# Substitutions in a nanobody against the MunI regulatory protein

Our target is the bacterial MunI regulatory protein: MPKASVKTIFGTALRSLREERGYSQEHLAERAGLHRNYVGGVERGERNIALENIVKLAQALSVRAKDLFDALP

Our starting binder is a nanobody of 122 residues: EVQLVESGGGLVQAGGSLRLFCAASGFISSFSWTAWLRQAPGKRREWVAMITKKGDALYADSVKDRFTISRDNAKNTVSLQMNSLKPEDTAIYFCAALIVNLDDPGGSRSHWGQGTQVTVSS

A model of the two together, with the target as the first chain:
Amino acid sequence: MPKASVKTIFGTALRSLREERGYSQEHLAERAGLHRNYVGGVERGERNIALENIVKLAQALSVRAKDLFDALP
Amino acid sequence: EVQLVESGGGLVQAGGSLRLFCAASGFISSFSWTAWLRQAPGKRREWVAMITKKGDALYADSVKDRFTISRDNAKNTVSLQMNSLKPEDTAIYFCAALIVNLDDPGGSRSHWGQGTQVTVSS
Repeated sequence: MPKASVKTIFGTALRSLREERGYSQEHLAERAGLHRNYVGGVERGERNIALENIVKLAQALSVRAKDLFDALP
Repeated sequence: EVQLVESGGGLVQAGGSLRLFCAASGFISSFSWTAWLRQAPGKRREWVAMITKKGDALYADSVKDRFTISRDNAKNTVSLQMNSLKPEDTAIYFCAALIVNLDDPGGSRSHWGQGTQVTVSS
């Protein structure tokens, strides 16, 4: 069973909010100015997301960056 | 103002079970992600489990196979079924969730509950 990590917890929170908005990974990436593969990798916990990209994703999802972080310990 | 309220805590013997609930006070539109965290006396708060809108669940290794997180979209509640409880599970359990405003997505915010005590005696 996969181990929960900071990256997988963050990616799970991101995926949940993206799904709540009804966005595909491609549509979220377009809104955030990122590549779809990058968004997919972040959601799966495979990428160490850069700070600037956290802000871009939060803006694309109409939340504050802290609203993505509050799932973390 | 939206508040999250945990319930279902209590005193239980080792090996026993409890079911915790997280519900929003007042009227809410939807939960996005919901997480359970816990804090034992003298320890830092630790992450326990998370569930997405679609029901995908993730667990800390220490509770995997013993705890089950579930959501009920019709009732806007999230629950944590805790089985095979150990004294090490003694803690205050908090829920945290991103509450989505479907009419104003920019008004979506994360919220925390005030916590419910779980005590597991040996």

The site is mostly helical. One stretch of the target presents nonpolar I9, A13 and L17 beside polar S16, E19, E20 and R21, while another supplies R64, D67, D70 and A71. The nanobody meets them with all three CDR loops and part of its framework. Numbering is sequential along each chain, without an antibody scheme.

All structures and binding effects here are model predictions, and experiments might show something different. Each candidate is made from the best design so far, which we call the parent.

## A96Y

We begin in CDR3, replacing A96, which only grazes the target's D70, with tyrosine. The candidate is inferior by the score, so we keep the parent. Y96 rests against D70 and hydrogen-bonds to it, but the binder's S32 and W33 lose hydrogen bonds to target S16 and L17. Making room for the ring may displace CDR1.

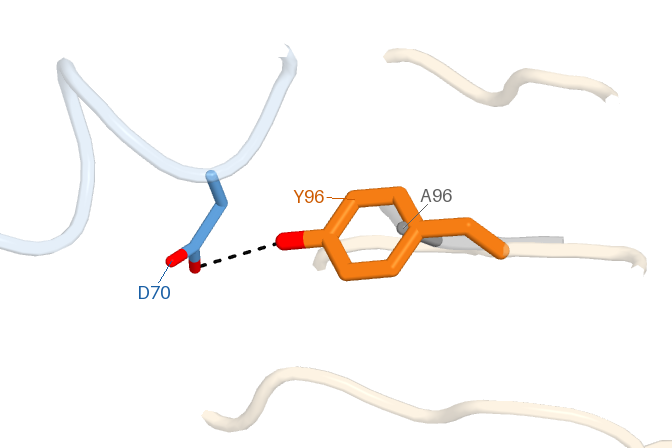
A96Y is shown beside target D70, with the old side chain gray, the new one orange and the target residue blue. Each close-up shows one of several predicted models, with close polar atoms joined by dashes; the text follows the consensus of the predictions, so the two can differ.

## F31M

In CDR1, F31 hardly reaches the target's E20. With methionine there, predicted binding is essentially unchanged, and the parent stays. M31 is just as peripheral, which probably explains the tolerance, although the binder's W47 gains a hydrogen bond to the backbone of target A71.

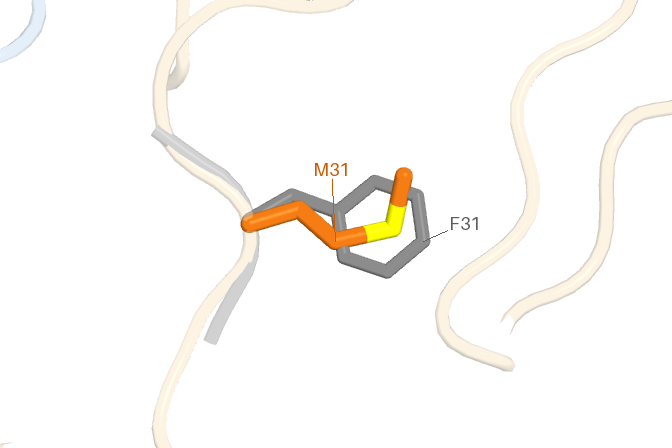
F31M is shown with no target residue close enough to draw.

## K54G and V100F

Now two substitutions come together: K54 in CDR2 lies against the target's E19, and V100 in CDR3 against E20. The pair is predicted to impair binding and is dropped. G54 makes no lasting contact, F100 still meets E20, and the binder's P105 loses its backbone hydrogen bond to target R21. Either the missing lysine or the added bulk could be responsible.

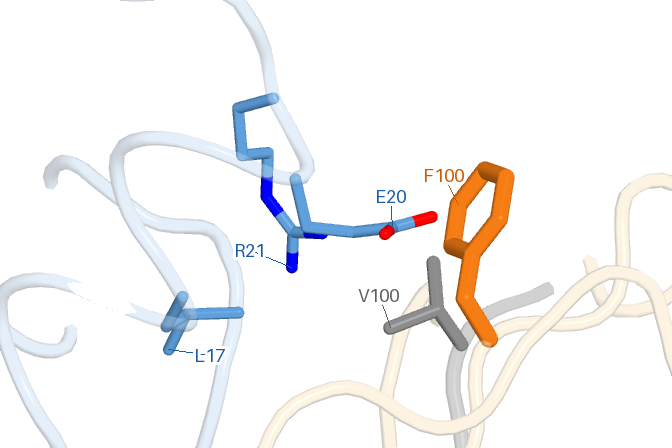
V100F appears with target L17, E20 and R21.

## Y59I and S108T

Y59 in CDR2 brushes the target's A4, while S108 in CDR3 lightly touches R21, V63 and D67. This candidate is superior by the score and becomes the parent. I59 remains marginal, but T108 hydrogen-bonds to R21 and packs against V63, a mixed patch that plausibly suits threonine's hydroxyl and methyl groups. Elsewhere, the binder's W47 gains a hydrogen bond to target A71 while some to S16 disappear, so this pair alone cannot settle the credit.

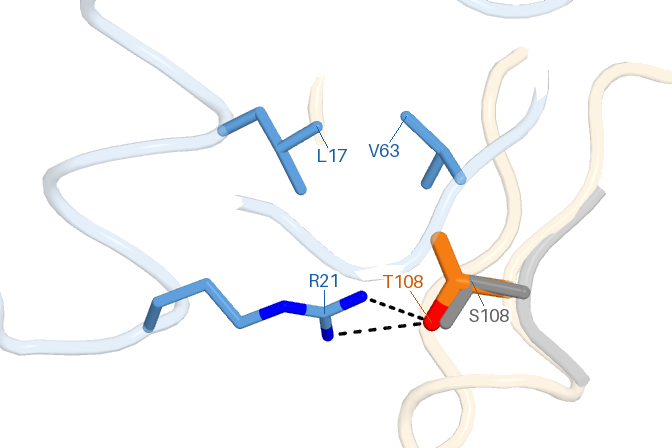
S108T appears with target L17, R21 and V63.

## W33Y

W33 in CDR1 lies across the target's A13, D70 and A71. Tyrosine here is predicted to impair binding, and the parent keeps its tryptophan. Y33 retains A13 and A71 and hydrogen-bonds to the backbone of target D67, but no longer covers D70. The new bond may not repay the smaller ring's lost packing.

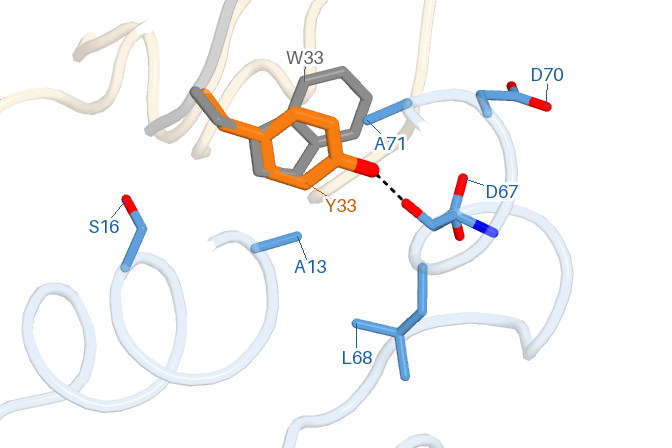
W33Y is shown among target residues including A13, D67, D70 and A71.

## S32A and W33Y

Next we pair that substitution with alanine at neighbouring S32, which hydrogen-bonds to the target's S16 and the backbone of L17. Together they are predicted to improve binding, and both are carried forward.

A32 keeps a backbone hydrogen bond to S16. Y33 now covers target A13, D70 and A71, and bonds to the backbones of both D67 and A71. Perhaps removing the serine hydroxyl lets the loop seat the tyrosine better. Notice that S32A helps when tyrosine is present, though we have not seen it alone.

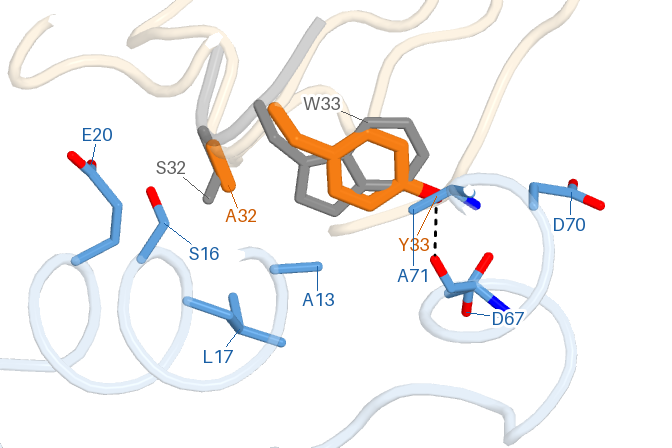
S32A and W33Y appear with target residues including S16, L17, D67, D70 and A71.

## T108Y

Back in CDR3, tyrosine replaces T108, which bonds to the target's R21 and rests on V63. By the score, the result is far inferior, and we discard it. Y108 lies against target L17, E20 and R21, giving up the hydrogen bond and the V63 packing. The binder's Y33 also loses interactions with D70 and A71, suggesting that the bulk disturbs the wider fit.

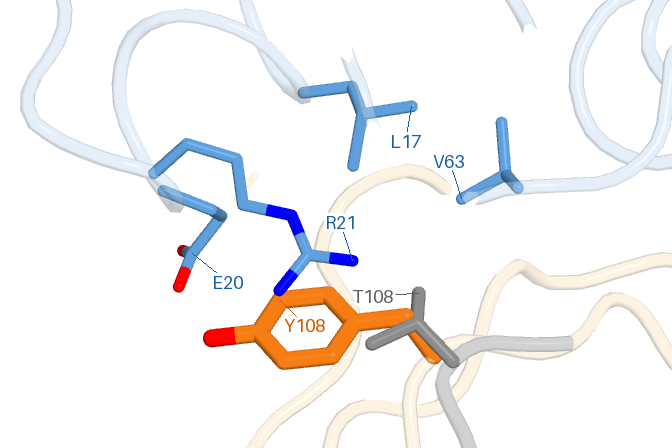
T108Y is shown with target L17, E20, R21 and V63.

## K53S

K53 in CDR2 packs against the target's E20 and forms a salt bridge with it. Shortening it to serine is predicted to improve binding, giving us a new parent. S53 hydrogen-bonds to the same glutamate. An exposed salt bridge often earns little in water, and serine may satisfy E20 without the cost of immobilizing a long side chain.

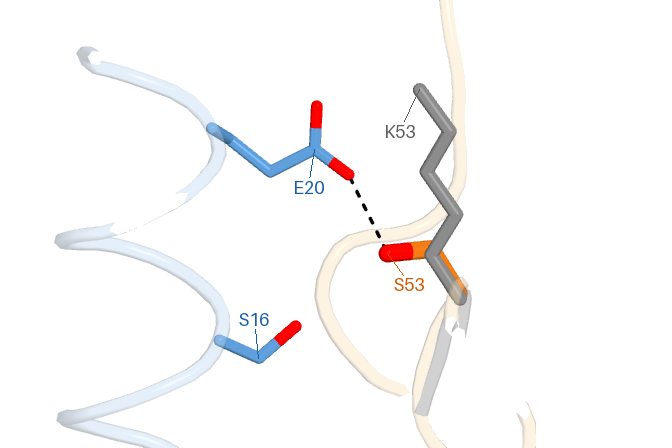
K53S appears beside target S16 and E20.

## R109W

R109 in CDR3 lies against the target's R64, although both are positively charged. Tryptophan in its place is far inferior by the score, so arginine stays. W109 only skims target R64 and D67. Removing the charge repulsion also removes the packing, which may matter more, though the contacts hardly explain so large an effect.

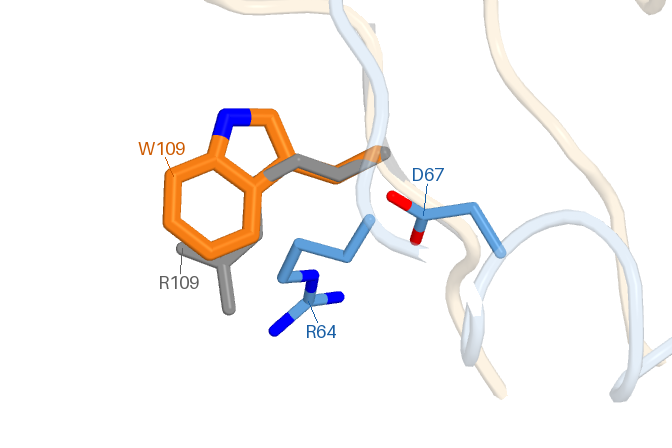
R109W appears beside target R64 and D67.

## I59Y

Here we restore the original tyrosine at I59, which only brushes the target's A4. The candidate is about level by the score, and the parent retains isoleucine. Y59 makes the same faint contact. This points to S108T as the likely source of the gain when those two positions changed together.

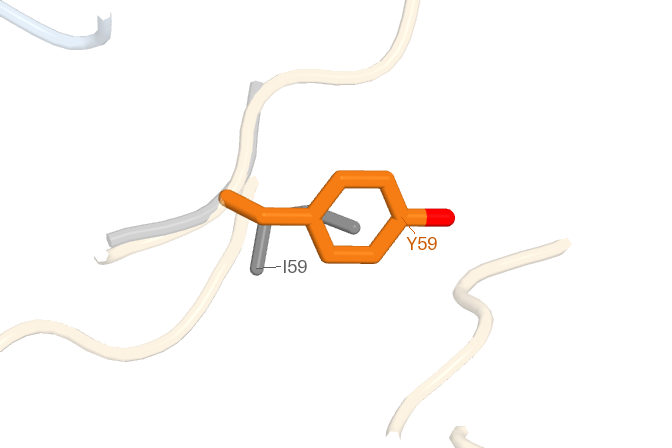
I59Y is shown without target residues, as none is near enough to draw.

## S53R and S110V

The binder's S53 hydrogen-bonds to target E20, while S110 in CDR3 bonds to and packs against D67 and D70. Replacing both is predicted to impair binding, and neither substitution is kept. R53 forms a salt bridge with E20. V110 touches target D70 and A71 without hydrogen bonds, and the binder's Y33 loses its bonds to the target backbone. Losing this polar network is a likely cost, though arginine may contribute.

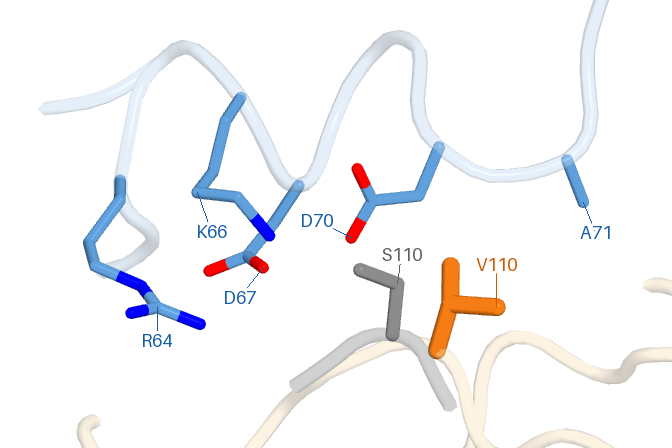
S110V is shown with target R64, K66, D67, D70 and A71.

## S53Y and L98M

This candidate changes S53, the partner of target E20, along with L98 in CDR3, which sits against L17 and D67. It is inferior by the score and is set aside. Y53 reaches target S16, E19 and E20, and M98 adds V63. However, the binder's S30 and Y33 lose hydrogen bonds to E20 and D67, respectively. The new contacts may come at the expense of better ones.

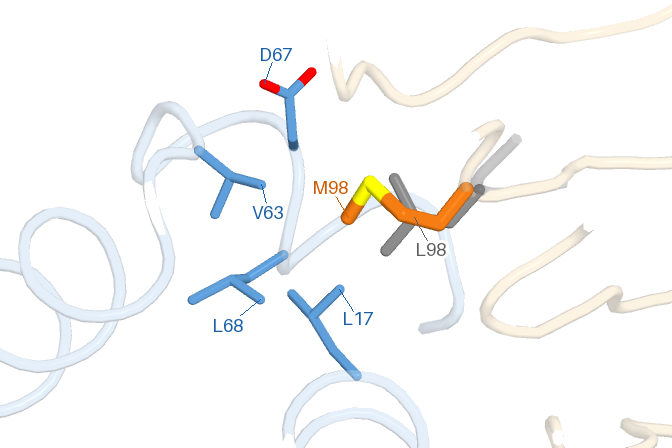
L98M is shown with target L17, V63, D67 and L68.

## S30N and Y33K

Both substitutions fall in CDR1, where S30 bonds to the target's E20 and Y33 engages A13, D67, D70 and A71. They are predicted to impair binding greatly, so the parent stands. The nanobody adopts a different pose: N30 has no stable contact, while K33 meets target S16 and L17 and forms a salt bridge with E20. Losing the ring may remove an anchor, but we cannot separate the two changes.

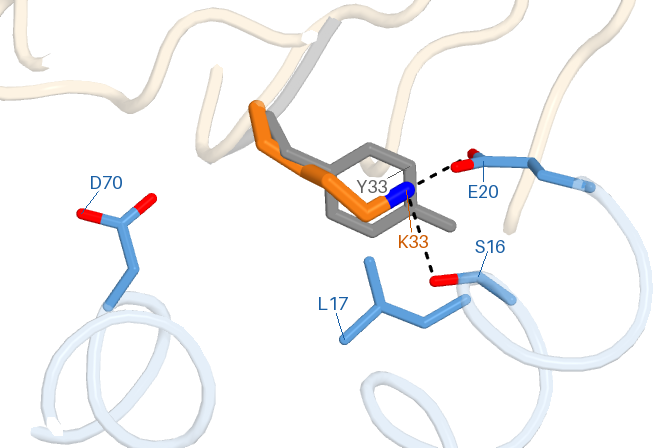
Y33K appears with target S16, L17, E20 and D70, with the old binder laid onto the new pose.

## D56T and V100K

D56 in CDR2 scarcely contacts the target's T12, whereas V100 rests on target E20. With threonine and lysine there, the candidate is far inferior by the score and goes no further. T56 remains marginal, and K100 finds no steady partner despite the nearby glutamate. Lost valine packing is a plausible cause, though removing the aspartate's charge could also matter.

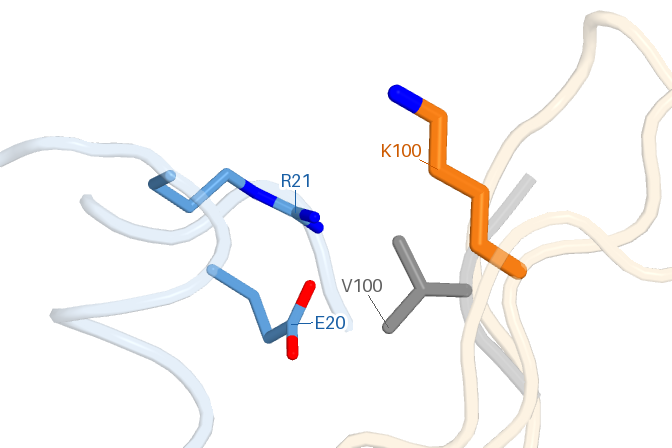
V100K appears beside target E20 and R21.

## M50I and S53H

Within CDR2, M50 lies along the target's I9, T12 and A13, and S53 bonds to E20. This pair of substitutions is predicted to impair binding, leaving the parent in place. H53 keeps a hydrogen bond to E20, but I50 makes only glancing contacts. The shorter, branched isoleucine may lack methionine's reach, although histidine could share the blame.

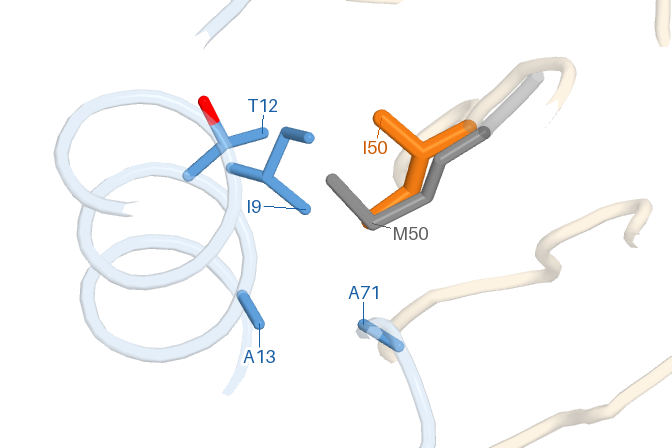
M50I is shown with target I9, T12, A13 and A71.

## A32E and L98N

The binder's A32 and L98 both touch target L17, with A32 also bonding to S16 through its backbone and L98 resting on D67. The candidate comes out far inferior by the score and is rejected. It cannot be placed reliably on the target, so there are no new contacts to read. Crowding charged and polar groups around a leucine is probably unfavorable.

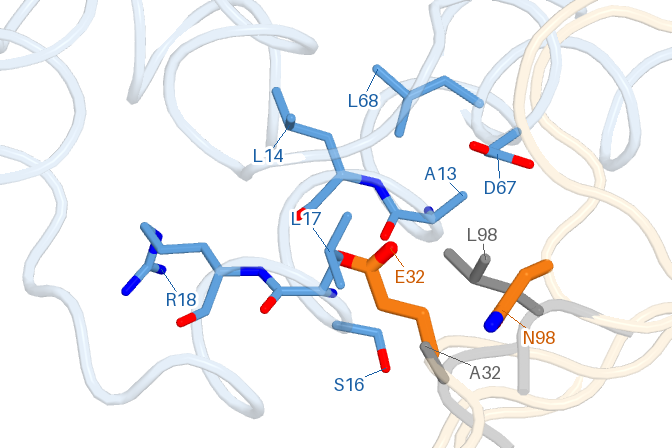
A32E and L98N are laid onto the parent's pose, near target residues including S16, L17 and D67.

## Y33K and T52Y

Lysine again replaces the Y33 ring that covers target A13, D70 and A71, now with tyrosine at T52 in CDR2, which touches S16. The combination is predicted to impair binding severely, and we keep neither. No dependable binding arrangement emerges. Both candidates containing K33 fare poorly, consistent with a need for the ring, although neither isolates it.

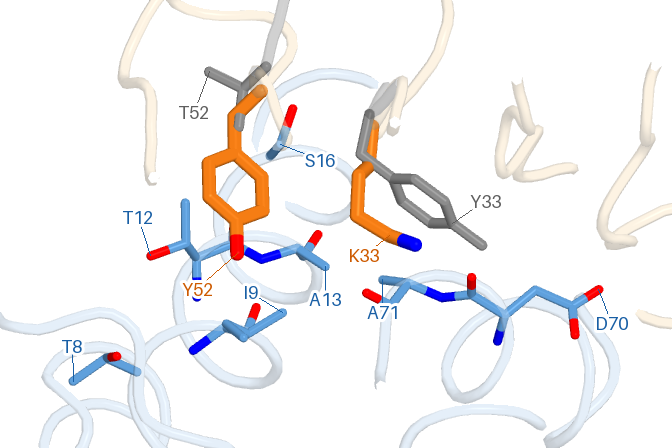
Y33K and T52Y are laid onto the parent's pose, near target residues including A13, S16, D70 and A71.

## M50T

Threonine replaces the binder's M50, which spans target I9, T12 and A13. By the score this is far inferior, so methionine remains. T50 only grazes target I9 and A71, and the binder's Y33 and W47 lose their hydrogen bonds to the A71 backbone. As with isoleucine, a short, branched side chain seems unable to fill this space.

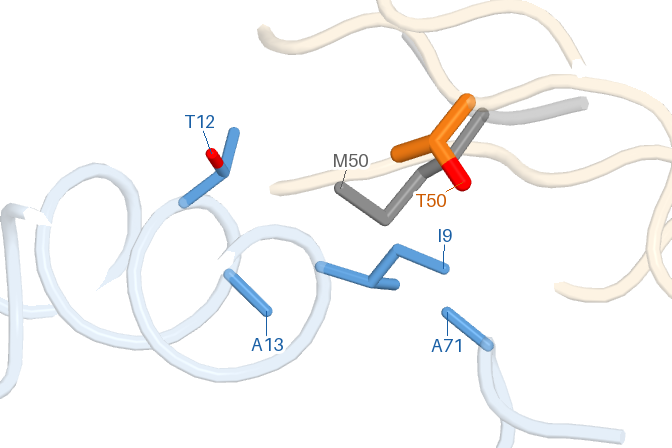
M50T is shown with target I9, T12, A13 and A71.

## S32A, W33Y, K53S, Y59I and S108T together

The best design carries these five substitutions: EVQLVESGGGLVQAGGSLRLFCAASGFISSFAYTAWLRQAPGKRREWVAMITSKGDALIADSVKDRFTISRDNAKNTVSLQMNSLKPEDTAIYFCAALIVNLDDPGGTRSHWGQGTQVTVSS

It is far superior to the start by the score, and its interface is predicted with confidence.

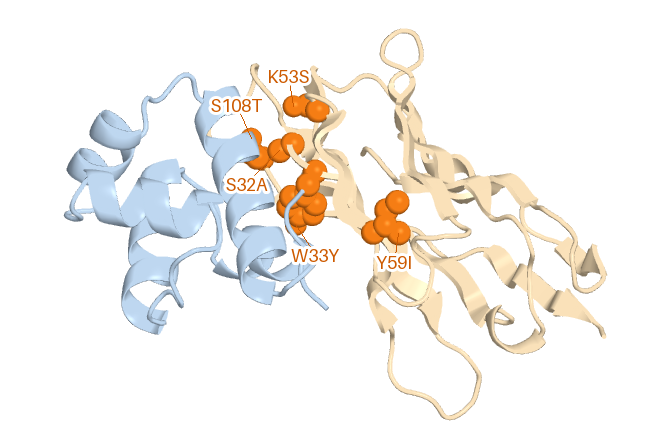
The whole final complex shows the target in pale blue and the binder in pale orange, with side chains that differ from the start as orange spheres.

So what does this target want? The predictions favor nonpolar side chains that reach its I9, A13, L17 and A71. The binder supplies W47 from the framework, a long methionine at 50, leucine at 98 and an aromatic ring at 33, where tyrosine is preferred once position 32 is alanine.

Around that core, they favor small hydroxyl-bearing side chains on the binder: S30 and S53 for target E20, T108 for R21 and V63, and S110 for D67 and D70. The evidence is most direct at 53 and 108, which were each changed alone. The binder's R109 and probably V100 are worth retaining, while positions 31 and 59 tolerate the alternatives tried.

The predictions argue against short, branched residues at binder position 50 and bulky rings at 108 or 109. Less directly, they discourage charge at 32 or 33, a polar residue at 98 and loss of the hydroxyl at 110. Above all, they caution against gaining a new contact at the expense of those its neighbours already make.